# Designing a minibinder for a bacterial Immunity protein 45 domain-containing protein

Target: MTSILQPLLELTDDALGHGTVFRFPGVWPHEAMVDLMLFDNPDERHPHGFMVCTGQKAGLILVLLPPESRHPNLRGVRTEWLVSEWAHWIYPECPVGKVRVLRRYPAPIQVEM

Starting binder: SYVEEFKESTAELIDAVMEDGKVDLEDIRELLDEIEEPKDDDEDIKNAYEGLVELKNNPDMSSMDTRIAASKVYMALQ

Here is the predicted structure of the unmutated complex.
Amino acid sequence: MTSILQPLLELTDDALGHGTVFRFPGVWPHEAMVDLMLFDNPDERHPHGFMVCTGQKAGLILVLLPPESRHPNLRGVRTEWLVSEWAHWIYPECPVGKVRVLRRYPAPIQVEM
Amino acid sequence: SYVEEFKESTAELIDAVMEDGKVDLEDIRELLDEIEEPKDDDEDIKNAYEGLVELKNNPDMSSMDTRIAASKVYMALQ
């Protein structure tokens, strides 16, 4: 049941879809680990975006991506576009080689009452 | 109208800021110089104007914080 955290550069997926989590080390003044989530956006100019999942900025939109990022045949962002454009569009302070991915949000762990 | 032109110019500038995570201060100053402070009854324009002023006044923000602020401006104009 646990999602497997994999390096972005090792993925063979042609597209990454809504709900994919991108985890990487942040740079001060941000938290030590940052999670972003890819989401579908109903806007032809920006069909996808990244939302911050961690820290004080959680729930805010980091960026809305250009239409060139969209995969022509699959739902989602082209993996090769994301790798090549990571520093340009997402988080240049962290090299793309340090980005790891969860394809879906992990199920919450049930805690003892 | 100048409102529509302001929205288009702001959207173009903000798209570039979202892409680069950096602000071109000259472009922001030129945009703000071409418009008077928005009237009280145009909330979307007022929020966008205030967001542009925030970007202008905080040129040292990280790329992440800059993109977040730019995305807020973009969404205010939708």

All structures and binding outcomes here come from computed predictions, not measurements.

## Threonine in place of Ile68

The starting binder is the first template, and its Ile68 rests against target Lys57, Leu60 and Leu62. How does a smaller, polar residue fare?

Result: The candidate is predicted to destabilize the complex and is dropped. Thr68 keeps those neighbours while contacts elsewhere come and go, leaving no clear cause.

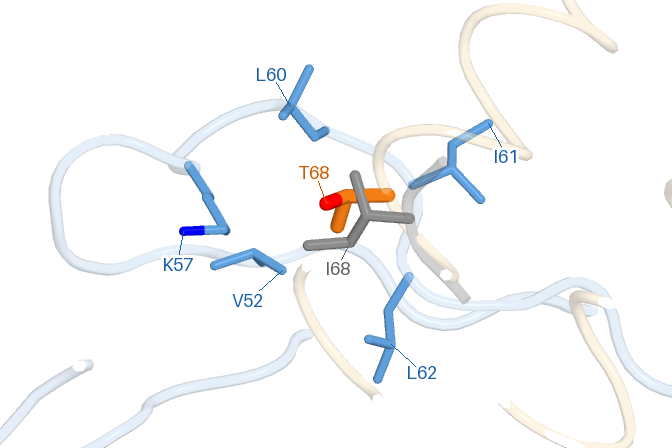
Threonine (orange) in place of Ile68 (gray), with target Lys57, Leu60 and Leu62 (blue). The close-ups each come from a single predicted structure, whose polar contacts are dashed; the text counts only contacts that most of the models share.

## Serine in place of Asp65, valine in place of Ile68

Binder Asp65 forms a salt bridge with target Lys57, which Ile68 also touches. What happens when both shrink?

Result: Strong destabilization is predicted, and the template stays. No reliable pose emerges; losing the charge pair and some hydrophobic surface may both contribute.

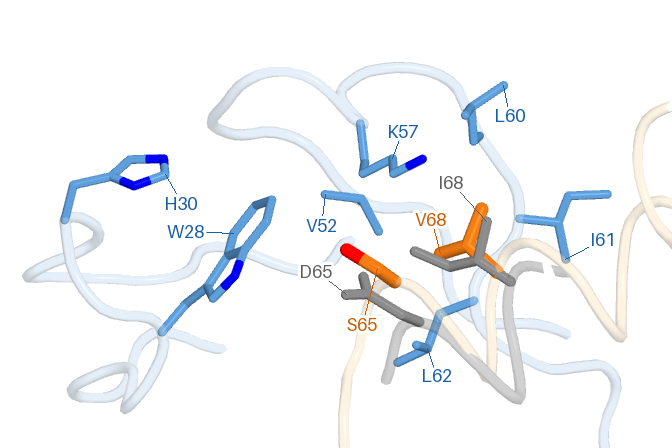
Serine and valine in place of Asp65 and Ile68, with target Lys57 and Leu60.

## Glutamine in place of Tyr74

Binder Tyr74 hydrogen-bonds to target Asp43 and lies against target Arg45, His46 and Leu64. Can glutamine stand in?

Result: The replacement is predicted to destabilize the complex greatly and is discarded. Gln74 reaches only target Leu64, suggesting that a flexible amide cannot cover the surface the ring spans.

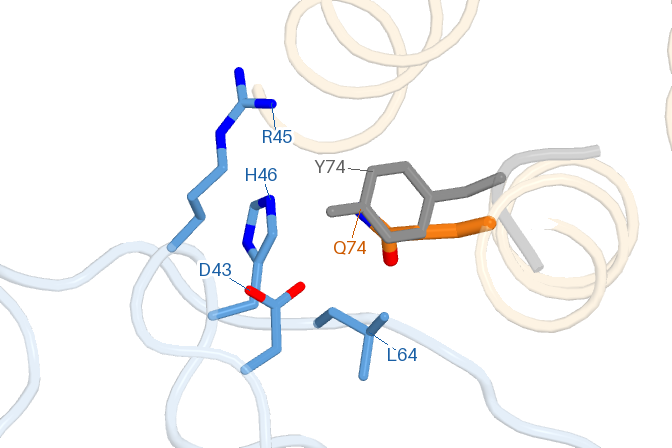
Glutamine in place of Tyr74, with target Asp43, Arg45, His46 and Leu64.

## Valine in place of Thr66

Thr66 shares the binder's fourth helix with the preceding positions but has no steady target contact. Does exchanging its hydroxyl for a methyl matter?

Result: Predicted to stabilize the complex, this candidate becomes the template. Val66 also lacks a partner. Target His88 gains a hydrogen bond to the binder's Asp20 backbone, while binder Asp15 and Glu19 lose theirs. These shifts do not explain the gain.

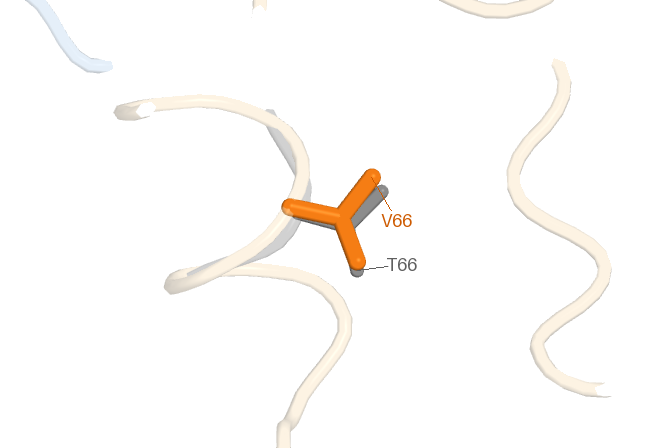
Valine in place of Thr66, with no target residue nearby.

## Histidine in place of Asp20, threonine in place of Ile68

Asp20, in the binder's first helix, bonds through its backbone to target His88; Ile68 still meets target Lys57, Leu60 and Leu62. What does this pairing do?

Result: The pair is predicted to stabilize the complex, and both replacements carry forward. Each position keeps its partners, and binder Arg67 and Ser71 add hydrogen bonds to the target backbone, which may help. Threonine alone is unfavorable in the starting binder, so its effect may depend on context, or histidine may outweigh it.

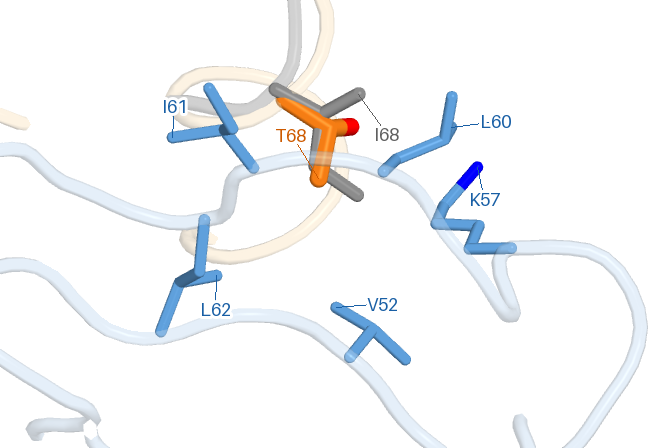
Threonine in place of Ile68, with target Lys57, Leu60, Ile61 and Leu62.

## Lysine in place of Arg67, isoleucine in place of Thr68

Binder Arg67 leans on target Leu62 and Trp89 and hydrogen-bonds to the target backbone at His88, Trp89 and Ile90. Thr68 covers the patch around target Leu60. Is keeping the positive charge enough?

Result: The prediction is a less stable complex, so the template stands. Ile68 covers the same patch, but Lys67 retains only target Leu62 and the Trp89 backbone bond. A single amine probably cannot match arginine's spread of hydrogen-bond donors, though lysine is not tested alone.

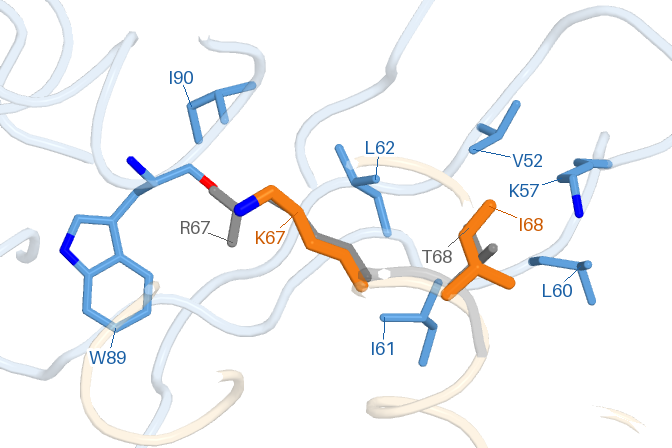
Lysine and isoleucine in place of Arg67 and Thr68, with target Leu62, Trp89 and Ile90.

## Lysine in place of Glu30

Glu30, in the binder's second helix, has no lasting target contact. What does reversing its charge do?

Result: Predicted stability is essentially unchanged, and the template stays. Lys30 finds no partner either, which likely explains the indifference.

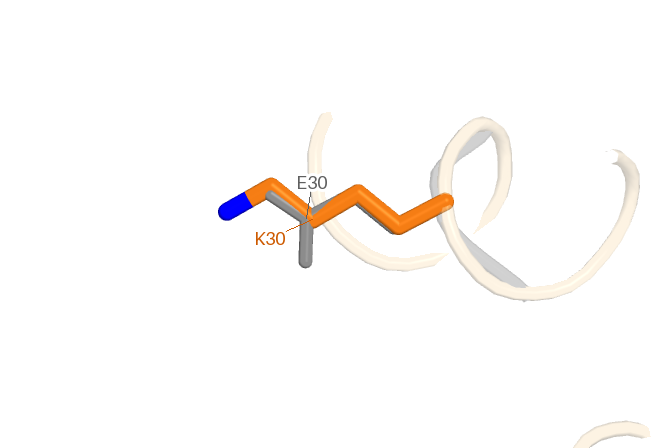
Lysine in place of Glu30, with no target residue nearby.

## Asparagine in place of Ser63, arginine of Met64, isoleucine of Thr68, alanine of Ser71

Along the binder's fourth helix, Ser63 bonds to target Glu93, and Met64 nestles among target Val34, Val52, Lys57, Leu62 and Tyr91. Thr68 covers its patch, while Ser71 bonds to the target backbone at Ile61 and Leu62. How does this remodelled face fare?

Result: It is predicted to destabilize the complex severely and is rejected. The pose shifts, Asn63 loses steady contact, and Ala71 lacks serine's hydrogen bonds. Arg64 forms a salt bridge with target Glu93 but leaves both valines, perhaps because charge suits that hydrophobic pocket poorly. No single replacement can be blamed.

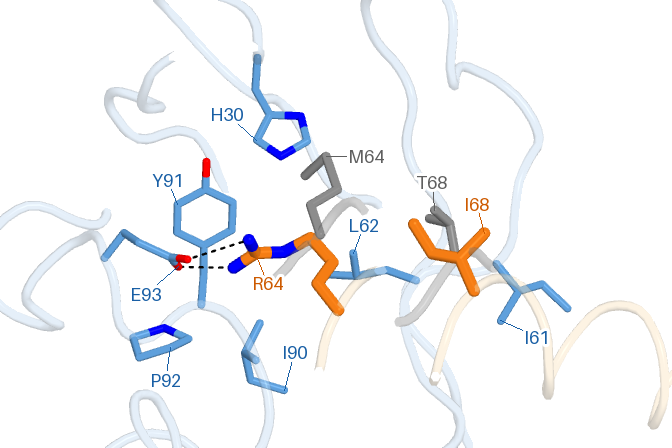
Arginine and isoleucine in place of Met64 and Thr68, with target Leu62, Tyr91 and Glu93.

## Glutamine in place of Lys46

Lys46, in the binder's third helix, has no regular target partner. Does removing its charge register?

Result: The complex is predicted to be about as stable as before, and lysine stays. Gln46 likewise makes no steady contact.

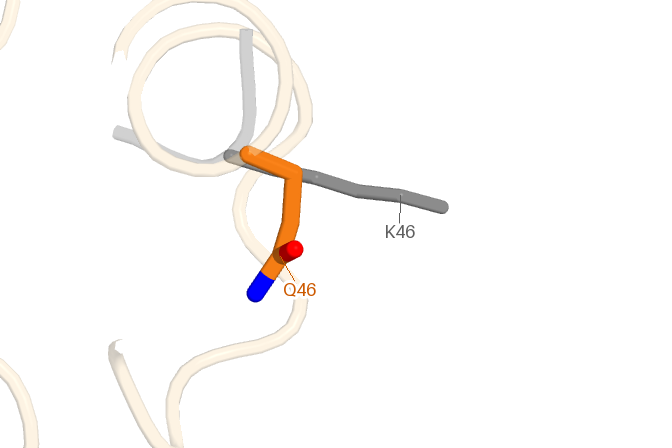
Glutamine in place of Lys46, with no target residue nearby.

## Aspartate in place of Asn58 and Ser62, lysine of Arg67, isoleucine of Thr68

In a binder loop, Asn58 has no steady partner and Ser62 touches target His30. Arg67 holds the backbone around target Trp89, and Thr68 meets target Leu60. What follows from changing loop and helix together?

Result: The candidate is predicted to destabilize the complex and is set aside. Asp58 stays unengaged; Asp62 bonds to target Tyr91 but sits near the like-charged target Glu93. Lys67 again loses backbone bonds, so repulsion and lost bonding are both plausible costs.

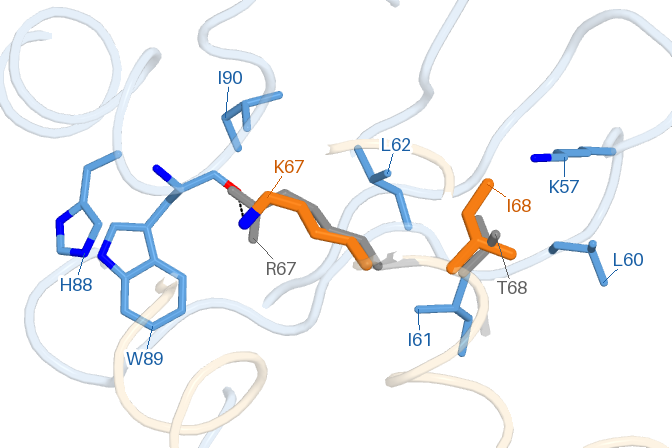
Lysine and isoleucine in place of Arg67 and Thr68, with target His88, Trp89 and Ile90.

## Threonine in place of Glu19, asparagine of Gly21, leucine of Ser63, aspartate of Ser71

Binder Glu19, Ser63 and Ser71 hydrogen-bond to the target's His46, Glu93 and backbone, respectively. Gly21, in a binder loop, grazes target His88 and Trp89. How does this combination do?

Result: A large loss of stability is predicted, with no dependable pose, and the template remains. Leucine and charged aspartate lack serine's hydrogen-bond donor, one possible cause among several.

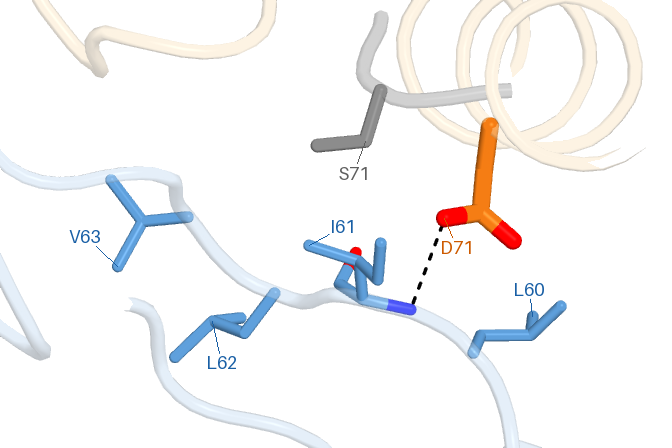
Aspartate in place of Ser71, with target Ile61 and Leu62.

## Glutamine in place of Met18, phenylalanine of His20, threonine of Ser62, histidine of Ser63

These binder positions contact, in order, target Leu64, His88, His30, and Pro92 with Glu93. What comes of replacing them together?

Result: The set is predicted to destabilize the complex sharply and is not kept. Without a trustworthy pose the cause is uncertain, although binder Ser63 is again among the residues removed.

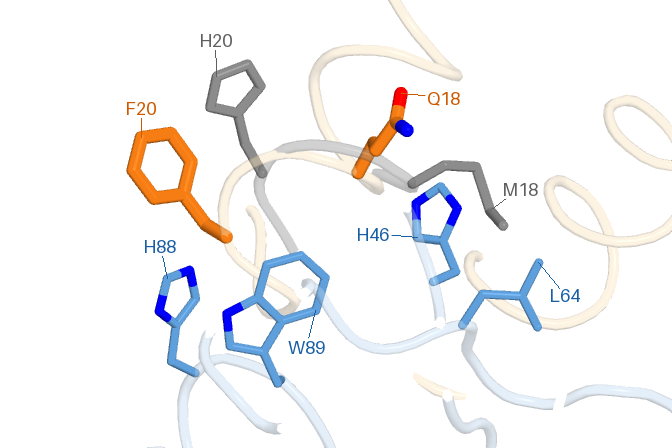
Glutamine and phenylalanine in place of Met18 and His20, overlaid on the template's pose, with target Leu64 and His88.

## Aspartate in place of Glu12

Glu12, in the binder's first helix, makes no consistent target contact. Does a shorter acid change anything?

Result: Predicted stability holds roughly level, so the template is retained. Asp12 keeps the charge and is equally unengaged.

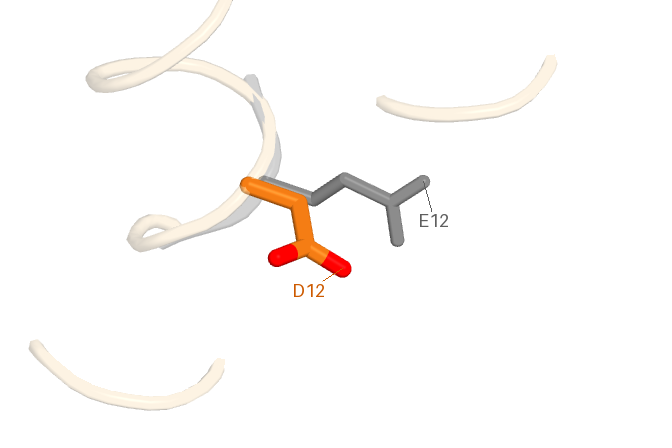
Aspartate in place of Glu12, with no target residue nearby.

## Valine in place of Met18 and Ser62, asparagine of Asp44, leucine of Ile45

Binder Met18 touches target Leu64, and Ser62 touches target His30. Asp44 and Ile45, in the binder's third helix, have no steady partners. What is the net effect?

Result: Together they are predicted to stabilize the complex, and all enter the template. Val62 settles against target Val27, and binder Asp60 against target Trp28. Val18 only brushes the target, while Asn44 and Leu45 remain unengaged. The new loop packing may help, but no candidate isolates it.

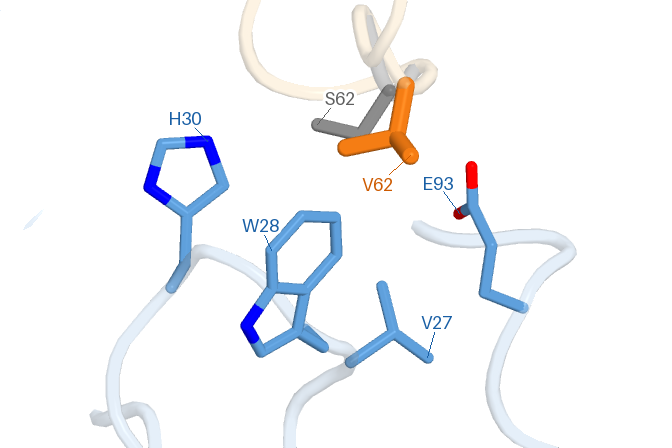
Valine in place of Ser62, with target Val27, Trp28 and His30.

## Asparagine in place of Asp60, leucine of Asp65, serine of Thr68, aspartate of Ser71

Binder Asp60 meets target Trp28, and Asp65 engages target His30 and Lys57. Binder Thr68 and Ser71 line the target stretch from Leu60 to Leu62. How does the complex respond?

Result: Marked destabilization is predicted, leaving the template unchanged. No credible pose appears. Removing the salt bridge and placing an acid near backbone carbonyls could each be costly.

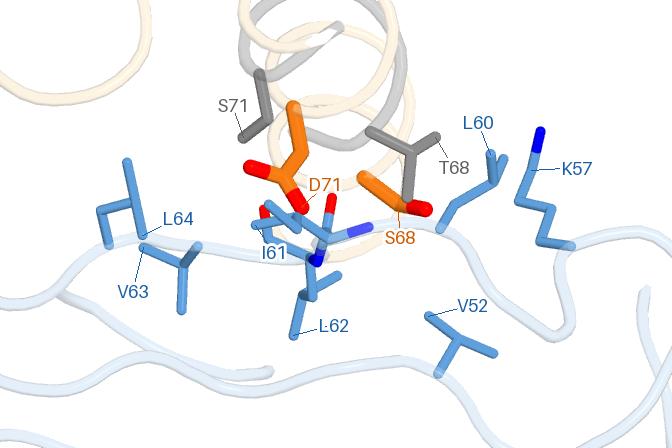
Serine and aspartate in place of Thr68 and Ser71, overlaid on the template's pose, with target Leu60, Ile61 and Leu62.

## Alanine in place of Gly21

Binder Gly21 only skims target His88 and Trp89. What does an added methyl group do?

Result: It is predicted to destabilize the complex greatly, so glycine stays. Ala21 packs against both residues, so the contacts do not explain the loss. The loop may need a backbone shape that glycine adopts more easily.

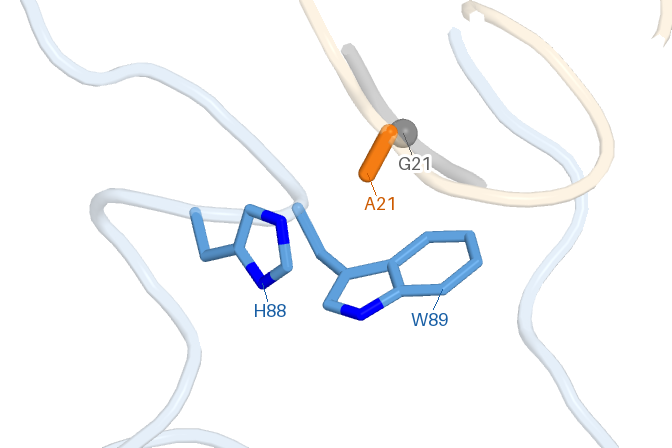
Alanine in place of Gly21, with target His88 and Trp89.

## The final design and what the target wants

The best design carries Val18, His20, Asn44, Leu45, Val62, Val66 and Thr68, and is predicted to form a far more stable complex than the starting binder.

Final binder: SYVEEFKESTAELIDAVVEHGKVDLEDIRELLDEIEEPKDDDENLKNAYEGLVELKNNPDMVSMDVRTAASKVYMALQ

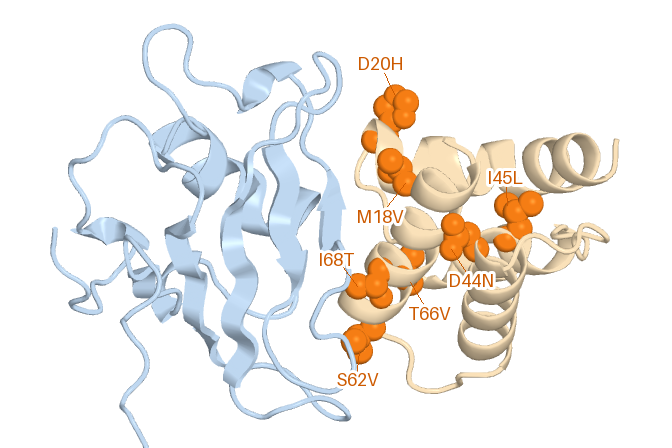
The final complex, with the target pale blue, the binder pale orange and replaced side chains as orange spheres.

The predictions favor an interface carried by the binder's fourth helix. Hydrophobic Met64 fills the pocket around target Val34 and Val52, aromatic Tyr74 covers target Leu64, and Met75 rests on target Ile61. Binder Arg67 and Ser71 supply hydrogen bonds to the target backbone, while Ser63 and acidic Asp65 pair with target Glu93 and Lys57. Of these binder residues, only Tyr74 is tested alone.

The favored binder also keeps Gly21 and takes Val66; its His20, Val62 and Thr68 have support only in combinations. The predictions argue against glutamine at binder position 74 and alanine at 21 and, less directly, against lysine at 67, charge at 64 or 71, and removing Ser63 or Asp65. The replacements tried at 12, 30 and 46, away from the interface, make little predicted difference.